# Substitutions in a minibinder against 3-deoxy-D-manno-octulosonic acid kinase

The surface this binder covers is a stretch of helices and loops crowded with arginines, interrupted by a tryptophan and a few aliphatic and polar side chains. It belongs to 3-deoxy-D-manno-octulosonic acid kinase from Alcaligenes. Every structure and outcome here reflects a computer prediction of the interface, with nothing measured in a laboratory.

Target sequence: MNVTSETVFSLPGGGTLLAPELVDQLDLNPDALQAWFEATSYGDQASKVGQGGRQAAWFVNGPFGQAVLRHYRRGGLVARFNESAYLWQGASRTRSWREFQVMSYLYNKGLAVPKVLAGAWWQQGFWYHAALISQRVPNVQPLALSLDRASPEAVAHEIVRMHQFEVWHADLNAYNILLDANDKVWLIDFDRARQGPVSPAQALGNVQRLRRSLLKVCGPRGDQWWEQMFSAYHRETQR

Starting minibinder, 74 residues: MKVKNEKEYKEALKEFKKKMRELKKKAKNPKDLMNDFDKLFDEYEDYFEDNEDYYFAFQDEAFKLLDELLEEFD

Predicted complex (target, then binder):
């Protein structure tokens, strides 16, 4: 059982988990908290990340500092009709609650992941919407755009550590691995990640998903780089 | 197809397992199987997206089967 005593802070029609350091330092009334999760509330202190129109992520600068605000979206046929609504099964089963827990755990274990600041949900009938706020890591680029300076050994090391901490990433790809200005490797996007012993097959699944991503976005150069990374991964797990 | 109940879950899982065994028969080595698995697994994850219990149960079954099939290359 990895459930801890978690304090839920109220939102209009929902709730949020908060990083402990925010509780004593910031205004926590429900309307003030609600504004954290609305990009329009930041004015010119918010800028889009990724696609326009259906943008799900924002760089924001709020009372908690510089962060990424992400509203959960899903794909497939449901996305065509209601891409942001998920079946309600209780607060602790929401994507935001679960991701907040996994990221907090990994951060406290010393894995290079952004510090998660808040994980929120809003229930409407049988459905919910959710959002996450996490620390913005400054001056990062995804592995997909920085392959020429990315150390296969450094990336392998972070993935091995994630698996040793008993976390399986649900979608390990070339955009969920970031390099900062010092070439430090960061892992992001722990939506639907699993806690528990990681089997050899699960571990291979993570690295094979990364291979497919690298092939798709970087071609043969990506596959060649991946072979070096996988060799390093294998060496480190054989110890 | 989005799985809504246990009957549909069992049917989709059975179909997935059949396809996995077919991929194993065609695979020349573990790397071929891993590549094909990733594509098939990604396709089937979408069927279970609406129910967390089925989503995680599917993953457990898929990786259990993958482990068994990888061992058969001996």
């Amino acid at each position: 059982m990895n459930v801890t005593s978690e304090t839920v802070f109220s939102l209009p029609g929902g709730g949020t988990l908060l990083a402990p350091e925010l509780v004593d330092q910031l205004d926590l009334n429900p309307d003030a908290l609600q504004a954290w999760f609305e990009a329009t509330s930041y004015g010119d202190q918010a800028s889009k990340v990724g696609q326009g129109g259906r943008q799900a992520a924002w760089f924001v600068n709020g009372p908690f500092g510089q962060a990424v605000l992400r509203h959960y979206r899903r794909g497939g046929l449901v996305a065509r009709f209601n891409e942001s609504a998920y079946l309600w099964q209780g607060a602790s089963r929401t994507r935001s609650w679960r991701e907040f827990q996994v990221m907090s755990y990994l951060y406290n274990k010393g894995l290079a992941v952004p510090k998660v600041l808040a994980g929120a949900w809003w229930q409407q009938g049988f459905w919910y919407h959710a959002a996450l706020i996490s620390q913005r890591v400054p001056n990062v680029q995804p592995l997909a755009l920085s392959l020429d300076r990315a150390s296969p050994e450094a990336v392998a090391h972070e993935i091995v550590r994630m698996h040793q901490f008993e976390v399986w990433h649900a979608d390990l790809n070339a955009y969920n691995i970031l390099l900062d200005a010092n070439d430090k490797v960061w892992l992001i996007d722990f939506d639907r990640a699993r806690q528990g012993p990681v089997s050899p097959a699960q571990a291979l699944g993570n690295v094979q998903r990364l291979r497919r991503s690298l092939l798709k976005v970087c071609g043969p150069r990506g596959d060649q780089w991946w072979e070096q990374m996988f060799s390093a991964y294998h060496r480190e797990t054989q110890r | 197809m989005k799985v809504k109940n246990e009957k549909e879950y069992k049917e989709a899982l059975k179909e997935f397992k059949k396809k996995m065994r077919e991929l194993k028969k065609k695979a020349k080595n573990p790397k071929d199987l891993m590549n094909d698995f990733d594509k098939l697994f990604d396709e089937y994850e979408d069927y279970f997206e609406d129910n967390e219990d089925y989503y995680f149960a599917f993953q457990d079954e898929a990786f259990k089967l993958l482990d068994e099939l990888l061992e058969e290359f001996d």

The starting binder met the target mainly through its second and third helices and the loop between them. Its acidic residues paired with target arginines, while its Met34, Phe63 and Leu66 lay against the target helix carrying Ala201, Leu204 and Gln208. All substitutions were made in the binder.

## Trial 1: Asp53Glu and Phe63Asn

With Asp53Glu and Phe63Asn, predicted affinity was far lower than at the start. In the third helix, Asp53 had formed a salt bridge with target Arg93, and Phe63 had rested against target Trp168, Ala201 and Gln202. The variant could not be placed reliably, so the effects of lengthening the acid and removing the ring remained unclear. Neither substitution was kept.

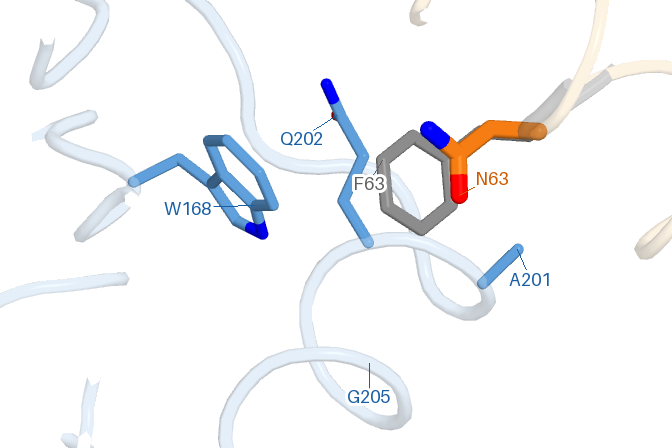
Phe63Asn is overlaid on the earlier pose, with the old side chain gray, the new one orange, and target Trp168, Ala201, Gln202 and Gly205 blue. Only one of the repeated predictions is pictured each time, with dashes for its possible hydrogen bonds; the discussion ignores those that don't recur across predictions.

## Trial 2: Asp38Phe and Glu52Gln

Asp38Phe with Glu52Gln came out far behind the starting design in the prediction. Asp38, in the second helix, had paired with target Arg209 and Arg212, and Glu52, in the third, with target Arg95, Arg98 and Arg192. No dependable binding geometry emerged, but removing negative charge opposite so many arginines was a plausible cost.

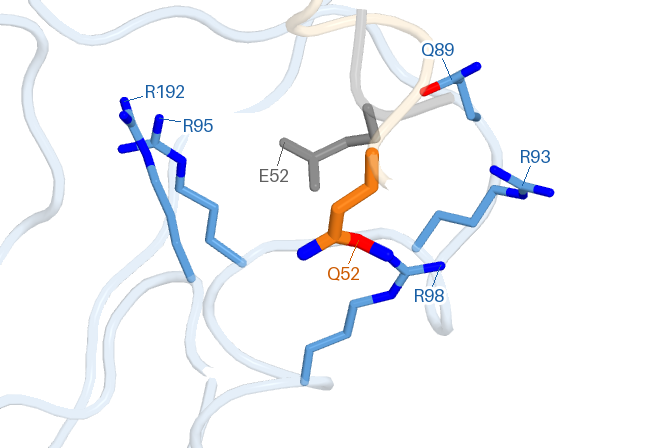
Glu52Gln is shown with target Arg93, Arg95, Arg98 and Arg192.

## Trial 3: Phe41Met and Asp42Ser

The predicted effect of Phe41Met and Asp42Ser was strongly negative. In the second helix, Phe41 had only grazed target Arg209, whereas Asp42 had made a salt bridge to target Arg212. Serine cannot supply that charge, and methionine may have altered the binder's own packing, though the variant's uncertain placement left both ideas untested.

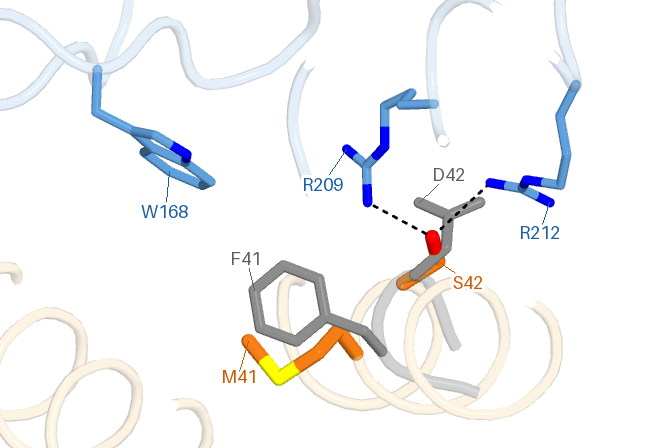
Phe41Met and Asp42Ser appear beside target Trp168, Arg209 and Arg212.

## Trial 4: Gln59Tyr and Phe63Thr

Combining Gln59Tyr and Phe63Thr lowered predicted affinity sharply. Gln59 had touched target Trp168 and hydrogen-bonded to target Arg194, and Phe63, a helical turn away, had shared that tryptophan. Adding bulk at one position while removing it at the other may have spoiled the fit, although the new contacts could not be established.

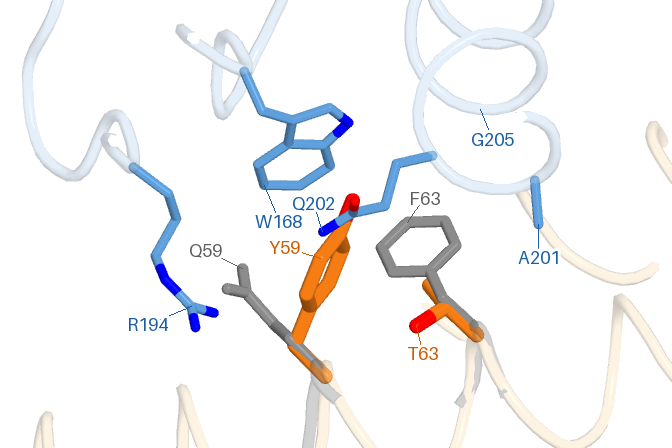
Gln59Tyr and Phe63Thr are laid onto the earlier pose near target Trp168, Arg194, Ala201 and Gln202.

## Trial 5: Lys39Tyr and Glu52Asp

Lys39Tyr and Glu52Asp left the design far behind in the prediction. Lys39, in the second helix, had leaned against target Arg212. Aspartate preserved the charge of Glu52 but was a carbon shorter, perhaps too short for target Arg95, Arg98 and Arg192. Without a trustworthy pose, the bulky tyrosine was an equally possible cause.

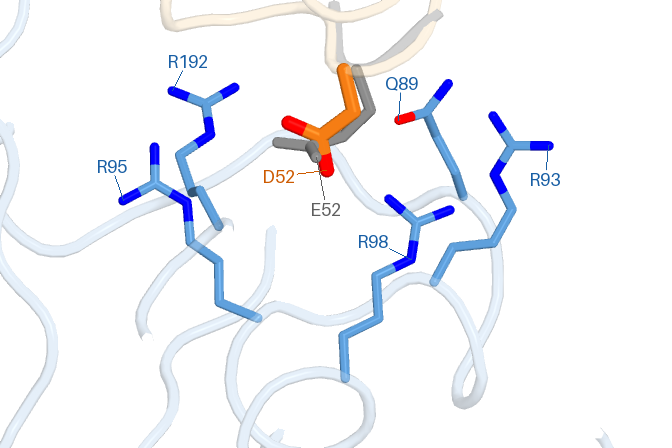
Glu52Asp is superimposed on the earlier pose among target Arg95, Arg98 and Arg192.

## Trial 6: Asp53Ile and Leu66Phe

Predicted affinity fell steeply with Asp53Ile and Leu66Phe. Isoleucine removed the charge that had paired with target Arg93, and phenylalanine enlarged a third-helix side chain that had met target Ala201. Either lost attraction or crowding could have mattered, but the variant's position on the target was unresolved.

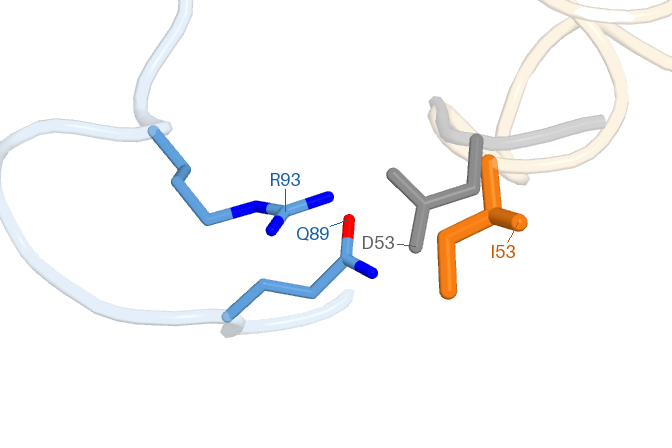
Asp53Ile is drawn on the earlier pose with target Gln89 and Arg93.

## Trial 7: Asp60Glu and Leu66Ile

Asp60Glu plus Leu66Ile had a large negative predicted effect. Asp60 had bridged to target Arg194, and Leu66 had contacted target Ala201. Both substitutions preserved chemical class while changing reach or branching, which can matter in a closely fitted helix. There were no reliable new contacts to explain so large a loss.

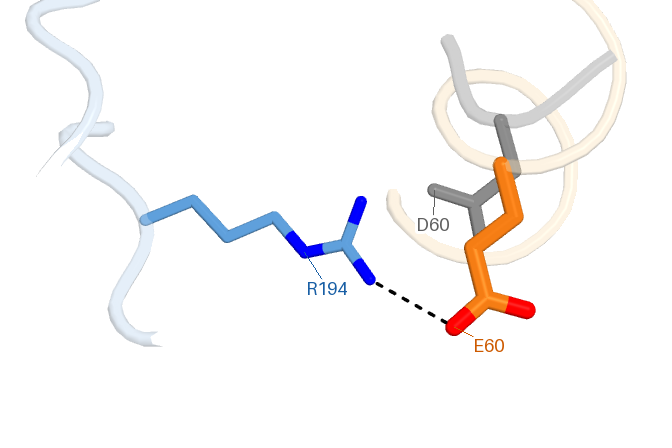
Asp60Glu is shown next to target Arg194.

## Trial 8: Glu52Gln and Asp53Pro

The variant carrying Glu52Gln and Asp53Pro had much lower predicted affinity. It neutralized neighbouring acids that had engaged target Arg93, Arg95, Arg98 and Arg192, and it found no convincing pose. Lost charge was a likely contributor, and proline, which restricts the backbone, may also have reshaped the start of the third helix.

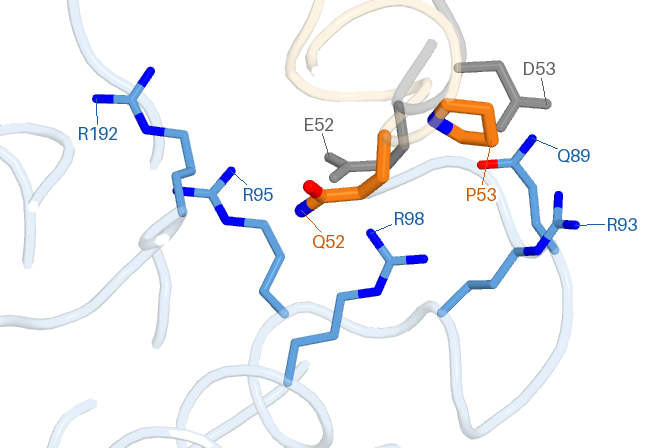
Glu52Gln and Asp53Pro appear with target Arg93, Arg95, Arg98 and Arg192.

## Trial 9: Phe41Asp and Tyr55Trp

Phe41Asp and Tyr55Trp together fell far behind in the prediction. Phe41 had scarcely reached target Arg209, while Tyr55, in the third helix, had lain against target Arg192. The new arrangement was uncertain. Tryptophan may have been too large, or the binder may have needed Phe41 for its own core.

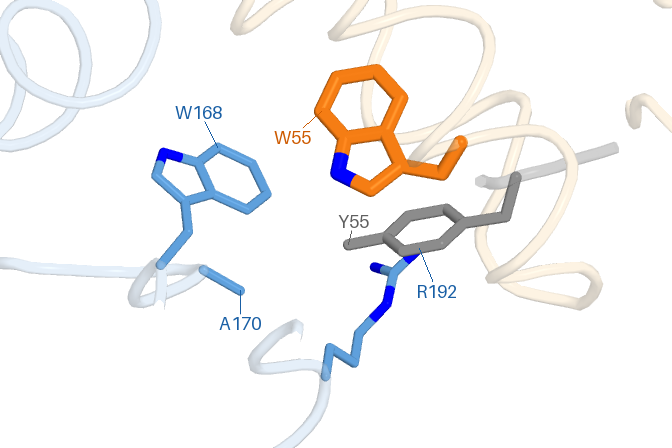
Tyr55Trp is shown beside target Trp168, Ala170 and Arg192.

## Trial 10: Phe63Tyr and Asp67Asn

For Phe63Tyr with Asp67Asn, the predicted effect was negative, though less severe than in the preceding trials. Tyrosine added a hydroxyl to the ring that had met target Trp168, Ala201 and Gln202. Asparagine neutralized a third-helix residue that had just brushed target Ala201. The binder's placement was too doubtful to reveal a cause.

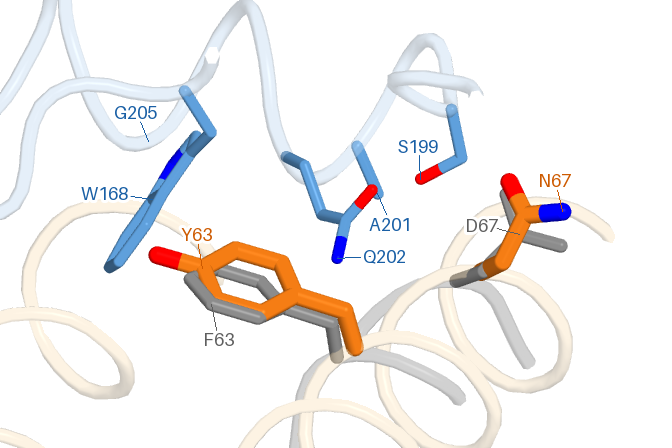
Phe63Tyr and Asp67Asn are drawn with target Trp168, Ser199, Ala201 and Gln202.

## Trial 11: Lys31Glu and Met34Gln

Lys31Glu and Met34Gln gave lower predicted affinity. In the second helix, Gln34 retained methionine's contacts with target Leu204 and Gln208, but Glu31 lost the salt bridge to target Glu227 and found no lasting partner. The charge reversal was therefore the likelier culprit, since it put an acid near an acid.

Elsewhere, binder Asp38 lost its bridge to target Arg209. New hydrogen bonds from binder Asn51 and Glu52 to target Gln89, and contact between binder Phe56 and target Arg98, apparently did not compensate.

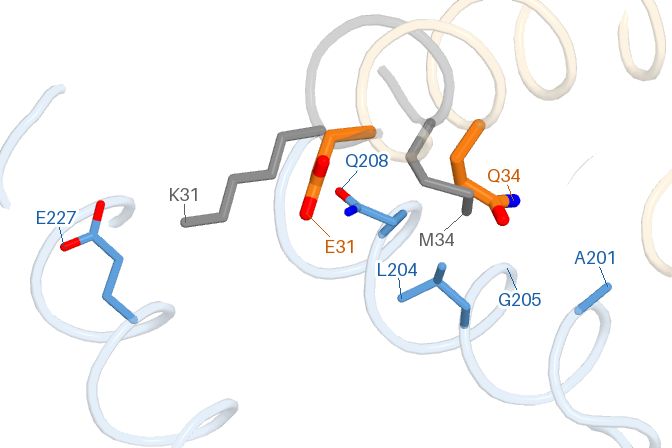
Lys31Glu and Met34Gln appear near target Leu204, Gln208 and Glu227.

## Trial 12: Asp38Ser and Gln59Tyr

The prediction put Asp38Ser with Gln59Tyr far behind. Serine removed the charge facing target Arg209 and Arg212, and tyrosine replaced the amide that had bonded to target Arg194. No clear pose resulted. Both positions had now been changed in two losing pairs, but neither had been tested alone.

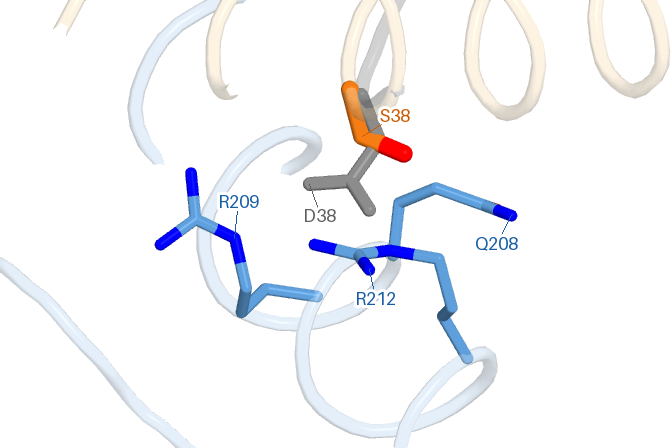
Asp38Ser is overlaid on the earlier pose with target Gln208, Arg209 and Arg212.

## Trial 13: Lys39Gln and Asp50Pro

The predicted effect of Lys39Gln and Asp50Pro was negative. Gln39 still lay against target Arg212, but Pro50, in the loop, gave up the salt bridge to target Arg74 and only skimmed that residue and target Leu87. That loss seemed the simplest explanation. Binder Lys31 also approached the like-charged target Arg211, and binder Glu49 gained contact with target Arg192. The starting sequence remained the best design so far.

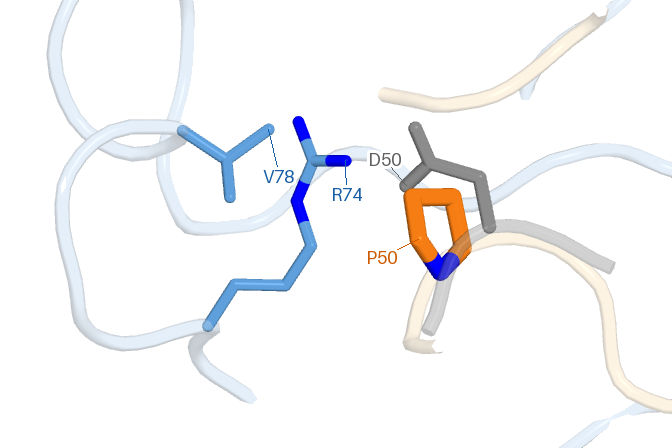
Asp50Pro is shown with target Arg74 and Val78.

## Trial 14: Phe56His and Asp67Tyr

With Phe56His and Asp67Tyr, predicted affinity was higher, and this variant became the best design so far. In the third helix, His56 rested against target Arg194 as phenylalanine had. Where Asp67 had hardly reached target Ala201, Tyr67 covered target Pro200, Ala201 and Leu204. An aromatic ring suits that nonpolar patch better than a carboxylate, which may explain the gain, although the substitutions were not tested separately.

The pose also shifted. Binder Lys31 gained a salt bridge to target Asp223, and binder Met34 left target Leu204, touched target Arg211 and made a backbone hydrogen bond with target Gln208. Binder Asp38 lost its bridges to target Arg209 and Arg212, suggesting that they were dispensable in this arrangement.

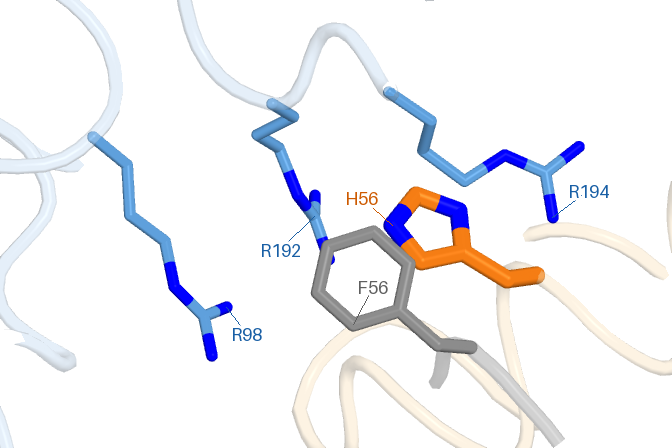
Phe56His appears among target Arg98, Arg192 and Arg194.

## Trial 15: Phe63Asn and Leu66Gln

Added to the design carrying His56 and Tyr67, Phe63Asn and Leu66Gln came out ahead in the prediction and were kept. In the shifted pose, Phe63 had contacted target Trp168, Gly205 and Arg209, whereas the smaller Asn63 settled against target Ala201 and Gln202. Leu66 had lain against target Leu204 and Gln208, and Gln66 instead hydrogen-bonded to that glutamine, a pairing of amides that may have helped.

Binder Asp42 gained a salt bridge to target Arg209, and binder Lys31 moved against target Arg211 despite their like charges. Binder Met34 and Phe37 lost contact with target Arg211 and Gln208, respectively. Phe63Asn had also been part of the large loss in trial 1, so the differing outcomes presumably reflected its partner substitution, the shifted pose or both.

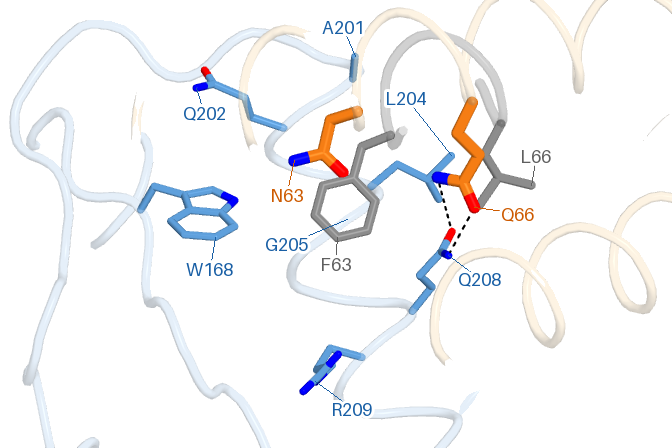
Phe63Asn and Leu66Gln are shown with target Trp168, Ala201, Gln202, Leu204 and Gln208.

## The resulting design

The best design overall carried Phe56His, Phe63Asn, Leu66Gln and Asp67Tyr, all in the third helix, and its predicted affinity was far higher than the starting design's. Its interface was modelled with confidence.

Final sequence: MKVKNEKEYKEALKEFKKKMRELKKKAKNPKDLMNDFDKLFDEYEDYFEDNEDYYHAFQDEANKLQYELLEEFD

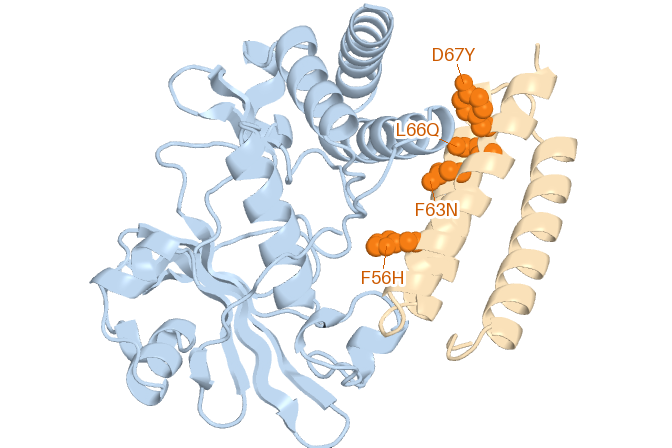
The whole final complex is shown with the target pale blue, the binder pale orange and the side chains that differ from the start as orange spheres.

## What this target wants from a binder

The predictions favored acids facing the target's arginines. In the final design, binder Asp42 paired with target Arg209 and Arg212, and binder Glu45 with target Arg209. Binder Glu49, Asp50, Glu52 and Asp53 collectively engaged target Arg74, Arg93, Arg95 and Arg98, while binder Asp60 held target Arg194. The useful charge appeared to reverse at binder position 31, where lysine met target Asp223 and Glu227.

Along the third helix, the predictions favored rings on nonpolar surfaces and hydrogen-bonding groups beside polar ones. Binder Tyr67 covered target Pro200, Ala201 and Leu204, and binder Tyr55 and Gln59 lay against target Trp168. Binder His56 bonded to the backbone of target Arg192, while binder Asn63 and Gln66 met target Gln202 and Gln208, respectively.

The predictions disfavored pairs that removed acids at binder positions 38, 42, 50, 52 or 53, changed acid length at 52, 53 or 60, enlarged 55 or 59, replaced Phe41 or reversed the charge at 31. Because every trial changed two residues, these are cautions about combinations, and a substitution from a losing pair can merit another try in a different setting.